The target was a phage tail protein, or possibly one domain of it: MTDEITRLVRFTSKGLDEVLQAKNQGLKGEITHIGAGTGRYNPDGTEVALRDERQRVAIVDYEDLGERQLRMAALFDGDGEYEIGEFGFYLASGTLLAVYSVAGTLLTYKAAAARVLQKFTLDVSPLPADSVTIVVGSDNLNLLLAEEIAIMAAASVGNMSRHVDLMFRVMHLEAK

The starting design was a 75-residue minibinder: MKWKDLSEKEKKKILKMASLYGFEEIAEDMLYTNLLIMTTIMFYPDGTILIMEAEVDKKTKKAKGRVELIDPNNN

Computed backbone of the complex, before any changes:
Amino acid sequence: MTDEITRLVRFTSKGLDEVLQAKNQGLKGEITHIGAGTGRYNPDGTEVALRDERQRVAIVDYEDLGERQLRMAALFDGDGEYEIGEFGFYLASGTLLAVYSVAGTLLTYKAAAARVLQKFTLDVSPLPADSVTIVVGSDNLNLLLAEEIAIMAAASVGNMSRHVDLMFRVMHLEAK
Amino acid sequence: MKWKDLSEKEKKKILKMASLYGFEEIAEDMLYTNLLIMTTIMFYPDGTILIMEAEVDKKTKKAKGRVELIDPNNN
Repeated sequence: MTDEITRLVRFTSKGLDEVLQAKNQGLKGEITHIGAGTGRYNPDGTEVALRDERQRVAIVDYEDLGERQLRMAALFDGDGEYEIGEFGFYLASGTLLAVYSVAGTLLTYKAAAARVLQKFTLDVSPLPADSVTIVVGSDNLNLLLAEEIAIMAAASVGNMSRHVDLMFRVMHLEAK
Repeated sequence: MKWKDLSEKEKKKILKMASLYGFEEIAEDMLYTNLLIMTTIMFYPDGTILIMEAEVDKKTKKAKGRVELIDPNNN
């Protein structure tokens, strides 16, 4: 009937079973890694892997925002270039807990020349209370400095907003 | 490698992403979402930073995007 867009991080059956078993033993599922890949599909919860995973990296930062919201960040480094159509969230066991992808949709991009810091704010209400935690890999001082620079630059963006707007209009005309 | 040195293929991909985030409302009515904010920050070796962010307003169930491009040489 109506074309409706769903932006849903889909929890997998295997991941949920593992988290529930850990909770029944008084433990928490540990989310440790985020993968990025090029698949573009609507997950159905049966996934055990991304379709075309290009990188899997440790989570470098997280914040519990309260109200069942978690913020996490991962840094995709390296010289690879690919279109990101899927993200996977992995437990310490290597189990794929959750998948984000939308059929036919480009989510974001790993440019060959750039270090790409990817952040997510997730509502984890679908999980049992106190059933997961996030485990951060080793911190990288260069990442912390780069994030601080980006935050300061974003706060001063008003000085450049007119320039950025013009630049994107020119780029649109060239791209047709 | 600097922003200006990107291939035409890479530039077209980044321009497509930026146009989806920066100057068009990306909001459509959503049935359900648990991804409230997604932010991509690209750090280029020449100090250029590209920020692309989508955020869902839970009351309206619409998403809004923004794009910021920061060029340290054009402050």

The site centered on a target strand running from R115 to D123. The binder's first strand, L36 to Y44, paired with it through backbone hydrogen bonds, and the loop just before it reached target V9, Y100 and F120. The binder's first helix lay across target L106 to Y109. All structures and binding effects here are predictions from evaluating computer-modelled interfaces, not measurements. Each trial altered the best design so far, called the parent sequence, and was compared with it.

## Trial 1: M42W/Y44E

M42W/Y44E was predicted to diminish binding sharply and was discarded. In the binder's first strand, M42 had rested against target Y109, whereas tryptophan hydrogen-bonded to that residue's backbone and met V116. Y44 had covered target A113 and A114, but glutamate only grazed A111 and A114. The binder also moved, and its first helix lost contacts with target E81 and Y109. A charge may suit this alanine-rich loop poorly, though either substitution could have been responsible.

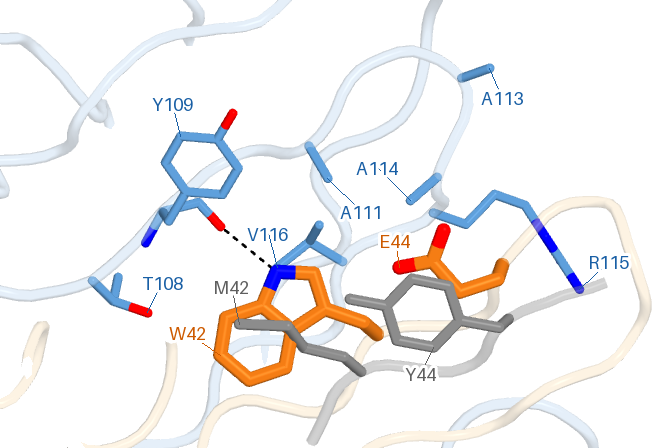
M42W/Y44E near target Y109, A113, A114 and V116, with old side chains in gray, new ones in orange and target residues in blue. Here and below, any dashes link polar atoms that lie close in one sampled model; the discussion ignores those that don't recur across predictions.

## Trial 2: L35V/Y44N

With L35V/Y44N, the modelled interface deteriorated greatly, and the parent sequence stood. Binder loop residue L35 had nestled among target V9, Y100, F120 and L122. The shorter valine kept Y100 and L122 and added a backbone hydrogen bond to R7, while asparagine at 44 hardly reached the target's alanine loop. Reduced nonpolar contact at both ends of the strand is a plausible cause.

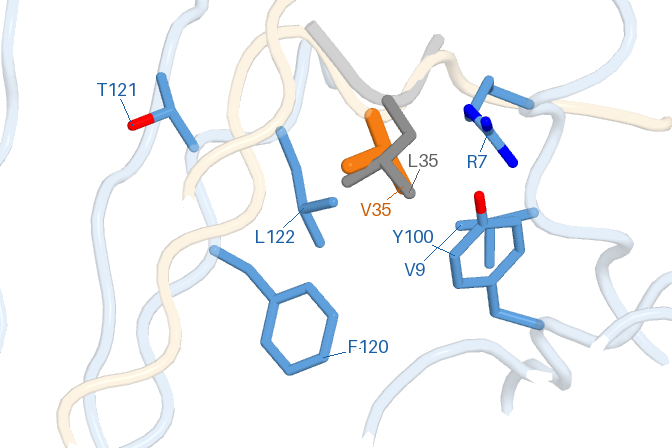
L35V among target V9, Y100, F120 and L122.

## Trial 3: L35I/L36I

L35I/L36I underperformed in silico and was dropped. Both isoleucines retained the leucines' partners, but the binder settled differently, losing contacts that included the hydrogen bond from its Y21 to the backbone of target L107. Isoleucine branches closer to the backbone than leucine, which may have altered the fit where the loop enters the strand.

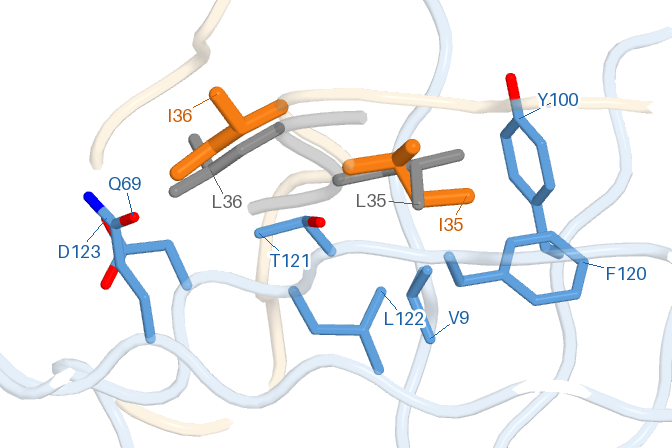
L35I/L36I with target V9, Q69, Y100 and F120 to D123.

## Trial 4: M52L

M52L left predicted binding essentially unchanged and was not adopted. In the binder's second strand, methionine and leucine alike only brushed target T108, so exchanging these hydrophobic side chains probably had little to disturb.

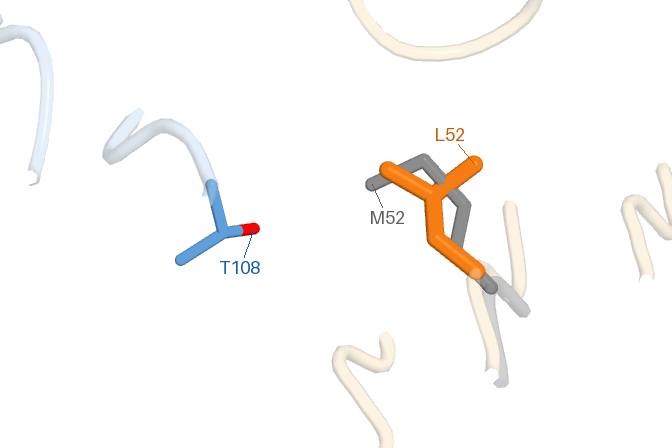
M52L beside target T108.

## Trial 5: T48V

T48V was computed to be favorable and entered the parent sequence. Neither residue at this second-strand position made consistent contact with the target. Elsewhere, binder F43 gained contact with target I151, while binder A18 lost target F168. Valine replaces threonine's hydroxyl with a methyl group and suits strands well, so the benefit may have come through the binder's own fold.

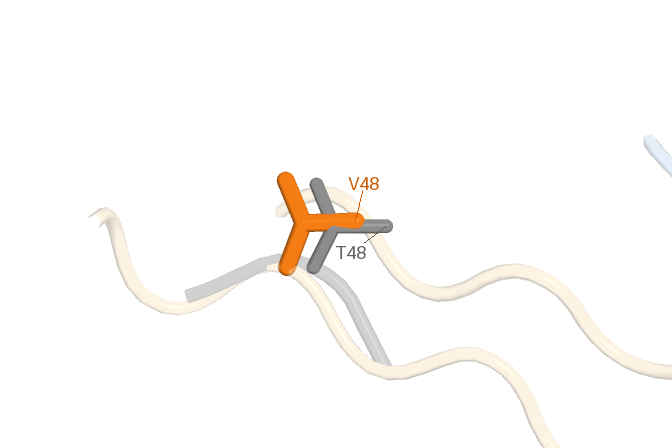
T48V, with no target residue near enough to be drawn.

## Trial 6: T40S

T40S underperformed by a wide margin in silico, so threonine stayed. In the middle of the pairing strand, both residues hydrogen-bonded to target T108 and Q118. However, the binder repositioned, and its F43 lost contact with target L117. Serine lacks threonine's methyl group and has a weaker preference for strands, suggesting that shape mattered here even with the hydrogen bonds preserved.

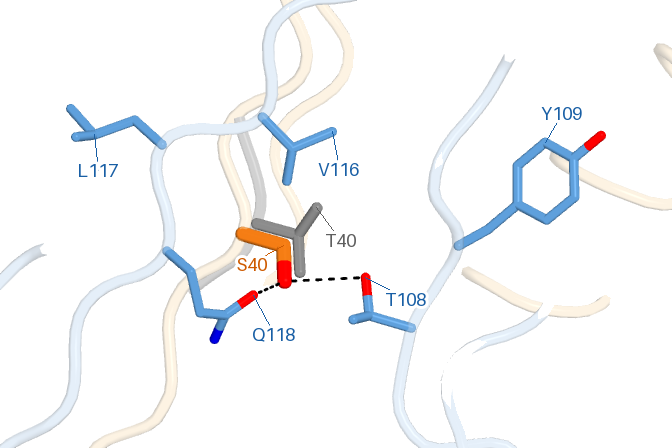
T40S with target T108, L117 and Q118.

## Trial 7: D29R

D29R was predicted to boost binding and was carried forward. In the binder's second helix, aspartate had skimmed target T6 and R7, while arginine lay at the fringe of V102. As the binder moved, its N34 gained a hydrogen bond to the backbone of target D123 and its L36 met T121, but bonds to the target backbone at R7 and V9 disappeared. Arginine formed no salt bridge with the target, so the gain may have come from this rearrangement.

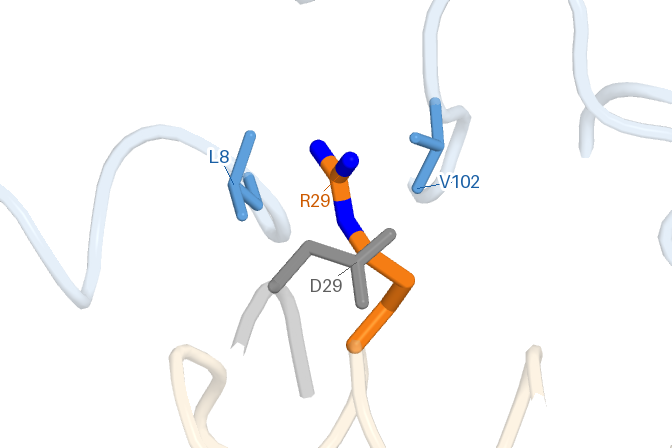
D29R near target L8 and V102, with the old binder superimposed on the new pose.

## Trial 8: M1V/F23M

M1V/F23M was computed to be unfavorable and was set aside. At the binder's N-terminus, valine sat more closely against target A113 than methionine had. Position 23, in the second helix, had no persistent target partner before or after. These contacts do not explain the decline.

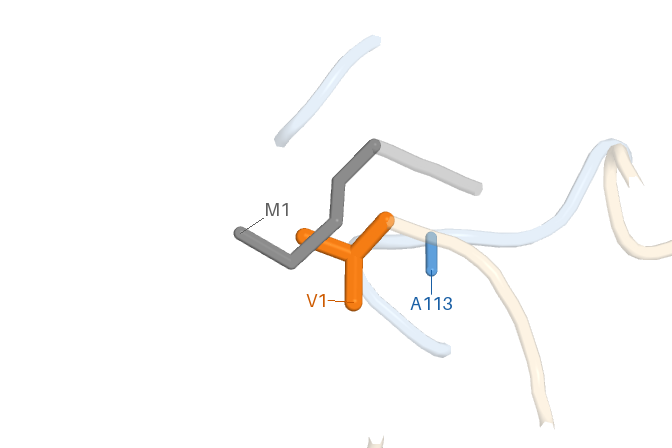
M1V next to target A113.

## Trial 9: T39K

The modelled interface deteriorated with T39K, which was not kept. Lysine preserved this strand position's backbone hydrogen bonds to target Q118 and K119, leaned against K119 and added a salt bridge to E147. Placing a positive charge beside target K119, or losing a strand-favoring threonine, may have cost more than the salt bridge returned.

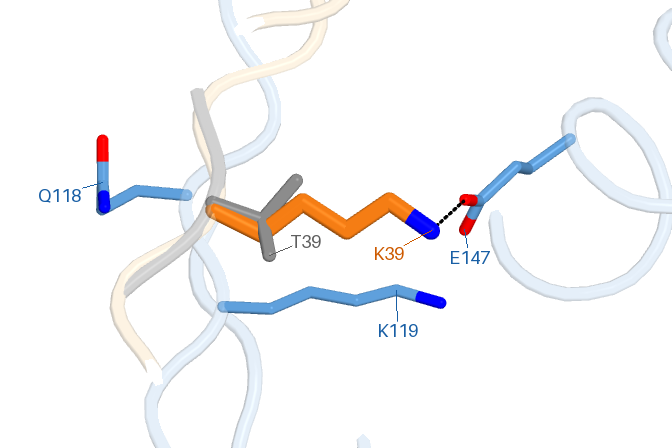
T39K with target Q118, K119 and E147.

## Trial 10: I51Y

I51Y was computed to be roughly neutral, leaving the parent sequence as it was. Isoleucine in the binder's second strand had touched target A150, whereas tyrosine found no lasting partner. That peripheral contact apparently contributed little.

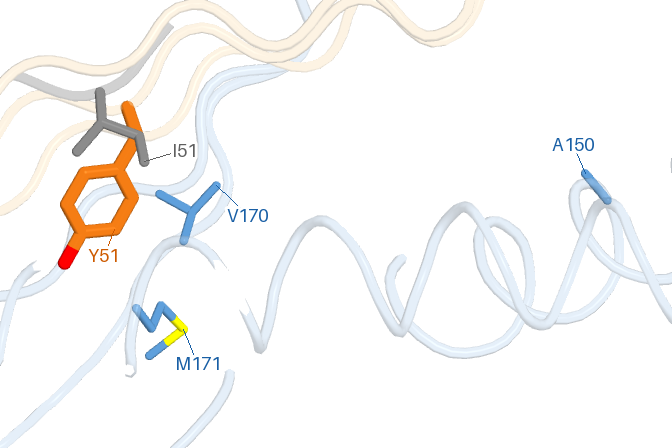
I51Y with target A150, V170 and M171.

## Trial 11: N34E/Y44R

N34E/Y44R was predicted to diminish binding severely and was rejected. Binder loop residue N34 had contacted target V9 and D123. Glutamate kept the backbone pairing with D123 but lost a further hydrogen bond there, turning toward P126 and a salt bridge with R10. Arginine at 44 gave up tyrosine's contact with target A114. Either loss could have outweighed the new charge pair.

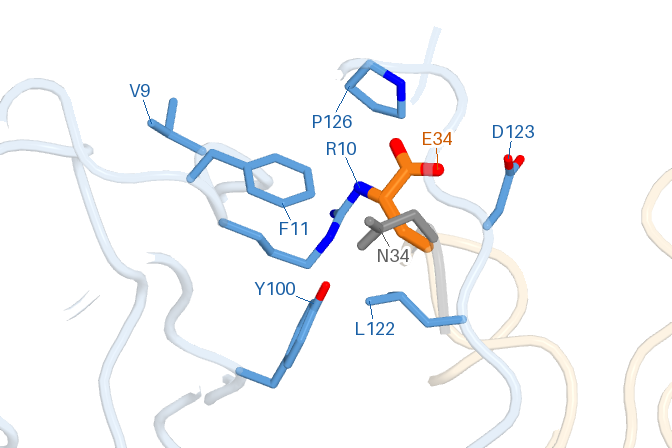
N34E among target V9, R10, D123 and P126.

## Trial 12: M17Y/L35A

M17Y/L35A underperformed the parent sequence in silico and went no further. In the binder's first helix, tyrosine kept methionine's contacts with target L106 and Y109 and added a hydrogen bond to E83. Alanine at 35, however, scarcely reached target Y100 and L122 and lost F120. Underfilling that hydrophobic patch seems the likelier cause, although M17Y was never tested alone.

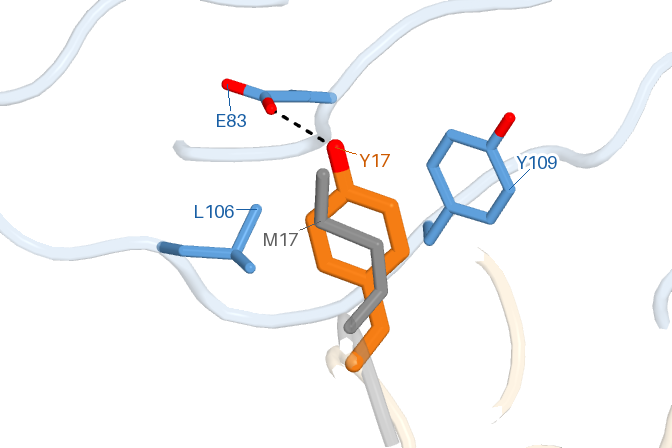
M17Y with target E83, L106 and Y109.

## Trial 13: Y21I/T33S

With Y21I/T33S, the modelled interface improved, and both substitutions joined the parent sequence. Y21 in the binder's first helix had by now no regular target contact, while isoleucine lay against L106 and T108. In the binder loop, serine kept target L8 and exchanged Y100 for T6, and neighboring N34 regained its hydrogen bond to the backbone of target V9. A better nonpolar fit on the helix, a more closely seated loop, or both could account for the gain.

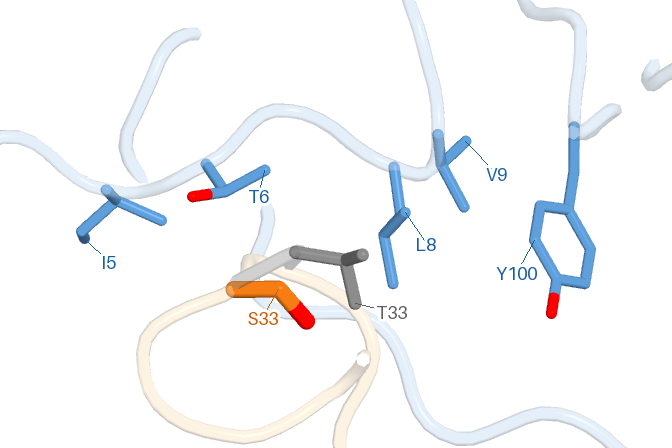
T33S near target T6, L8, V9 and Y100.

## Trial 14: N34K/I37Y

N34K/I37Y was computed to be strongly unfavorable and was discarded. Binder N34 had hydrogen-bonded to the target backbone at T6, L8, V9 and D123, linking the N-terminal segment to the central strand. Lysine kept the D123 bond and touched P126 but released that segment. At strand position 37, tyrosine preserved backbone pairing with target T121 while its side chain moved from T121 to R71. Asparagine's compact amide may fit this junction better than a long charged side chain, though I37Y may also have contributed.

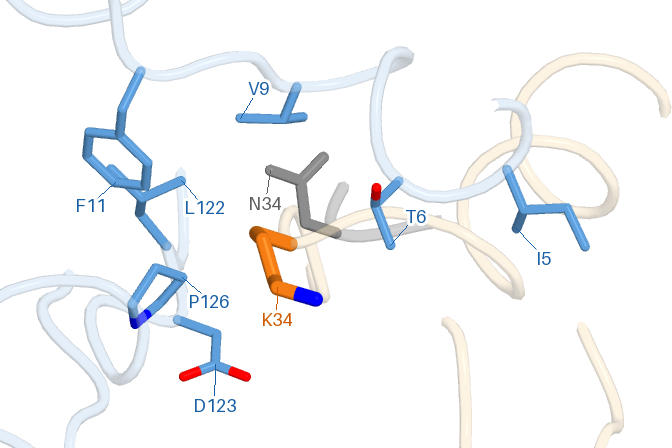
N34K with target T6, V9, D123 and P126.

## Trial 15: R29L/S33T

R29L/S33T was predicted to diminish binding, so neither substitution was retained. Leucine in the binder's second helix met target V102 more fully than arginine had. Threonine in the loop traded target T6 for V9, and binder N34 lost its hydrogen bond to the V9 backbone. This fits a preference for serine at 33, but the accompanying change at 29 leaves that uncertain.

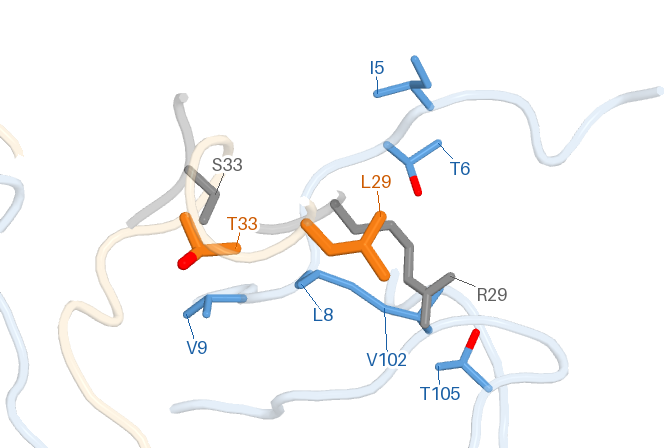
R29L/S33T with target T6, L8, V9 and V102.

## The resulting design

The best design carried Y21I/D29R/T33S/T48V and far outperformed the start in silico, with a confidently predicted interface.

Its sequence was: MKWKDLSEKEKKKILKMASLIGFEEIAERMLYSNLLIMTTIMFYPDGVILIMEAEVDKKTKKAKGRVELIDPNNN

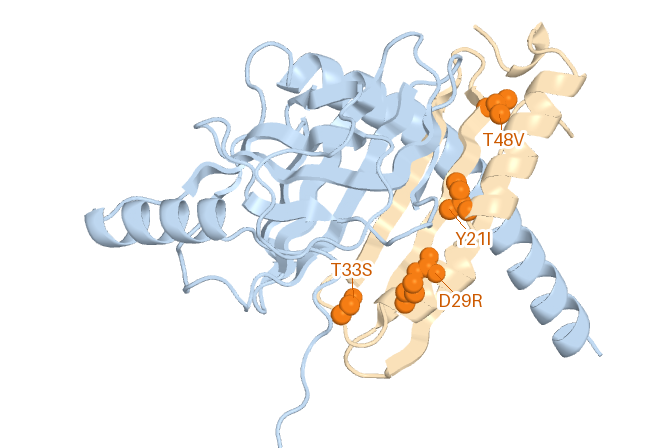
The whole final complex, with the target in pale blue, the binder in pale orange and side chains that differ from the start as orange spheres.

## What this target wants

The predictions favored a binder strand at positions 36 to 43 paired with the target's R115 to D123 strand, with hydrophobic I41 and F43 against target L117 and M152. Threonine was preferred to lysine at 39 and, strongly, to serine at 40, where it bonded to target T108 and Q118.

At the strand's ends, the favored designs kept asparagine at 34 to bond with the target backbone, leucine at 35 to fill the patch around target Y100 and F120, and tyrosine at 44 against target A114. Aliphatic I21 over target L106 and a small S33 beside target T6 helped as a pair. All of these preferences rest on double substitutions, so they are less certain. Valine at 48 and arginine at 29 each helped alone, apparently indirectly.

The predictions argued against shortening or rebranching binder L35, putting long charged residues at 34, and replacing the ring at 44 with a polar or charged group. They also cautioned against judging a substitution by an added salt bridge, since preserving the fit of the strand and its preceding loop appeared to matter more.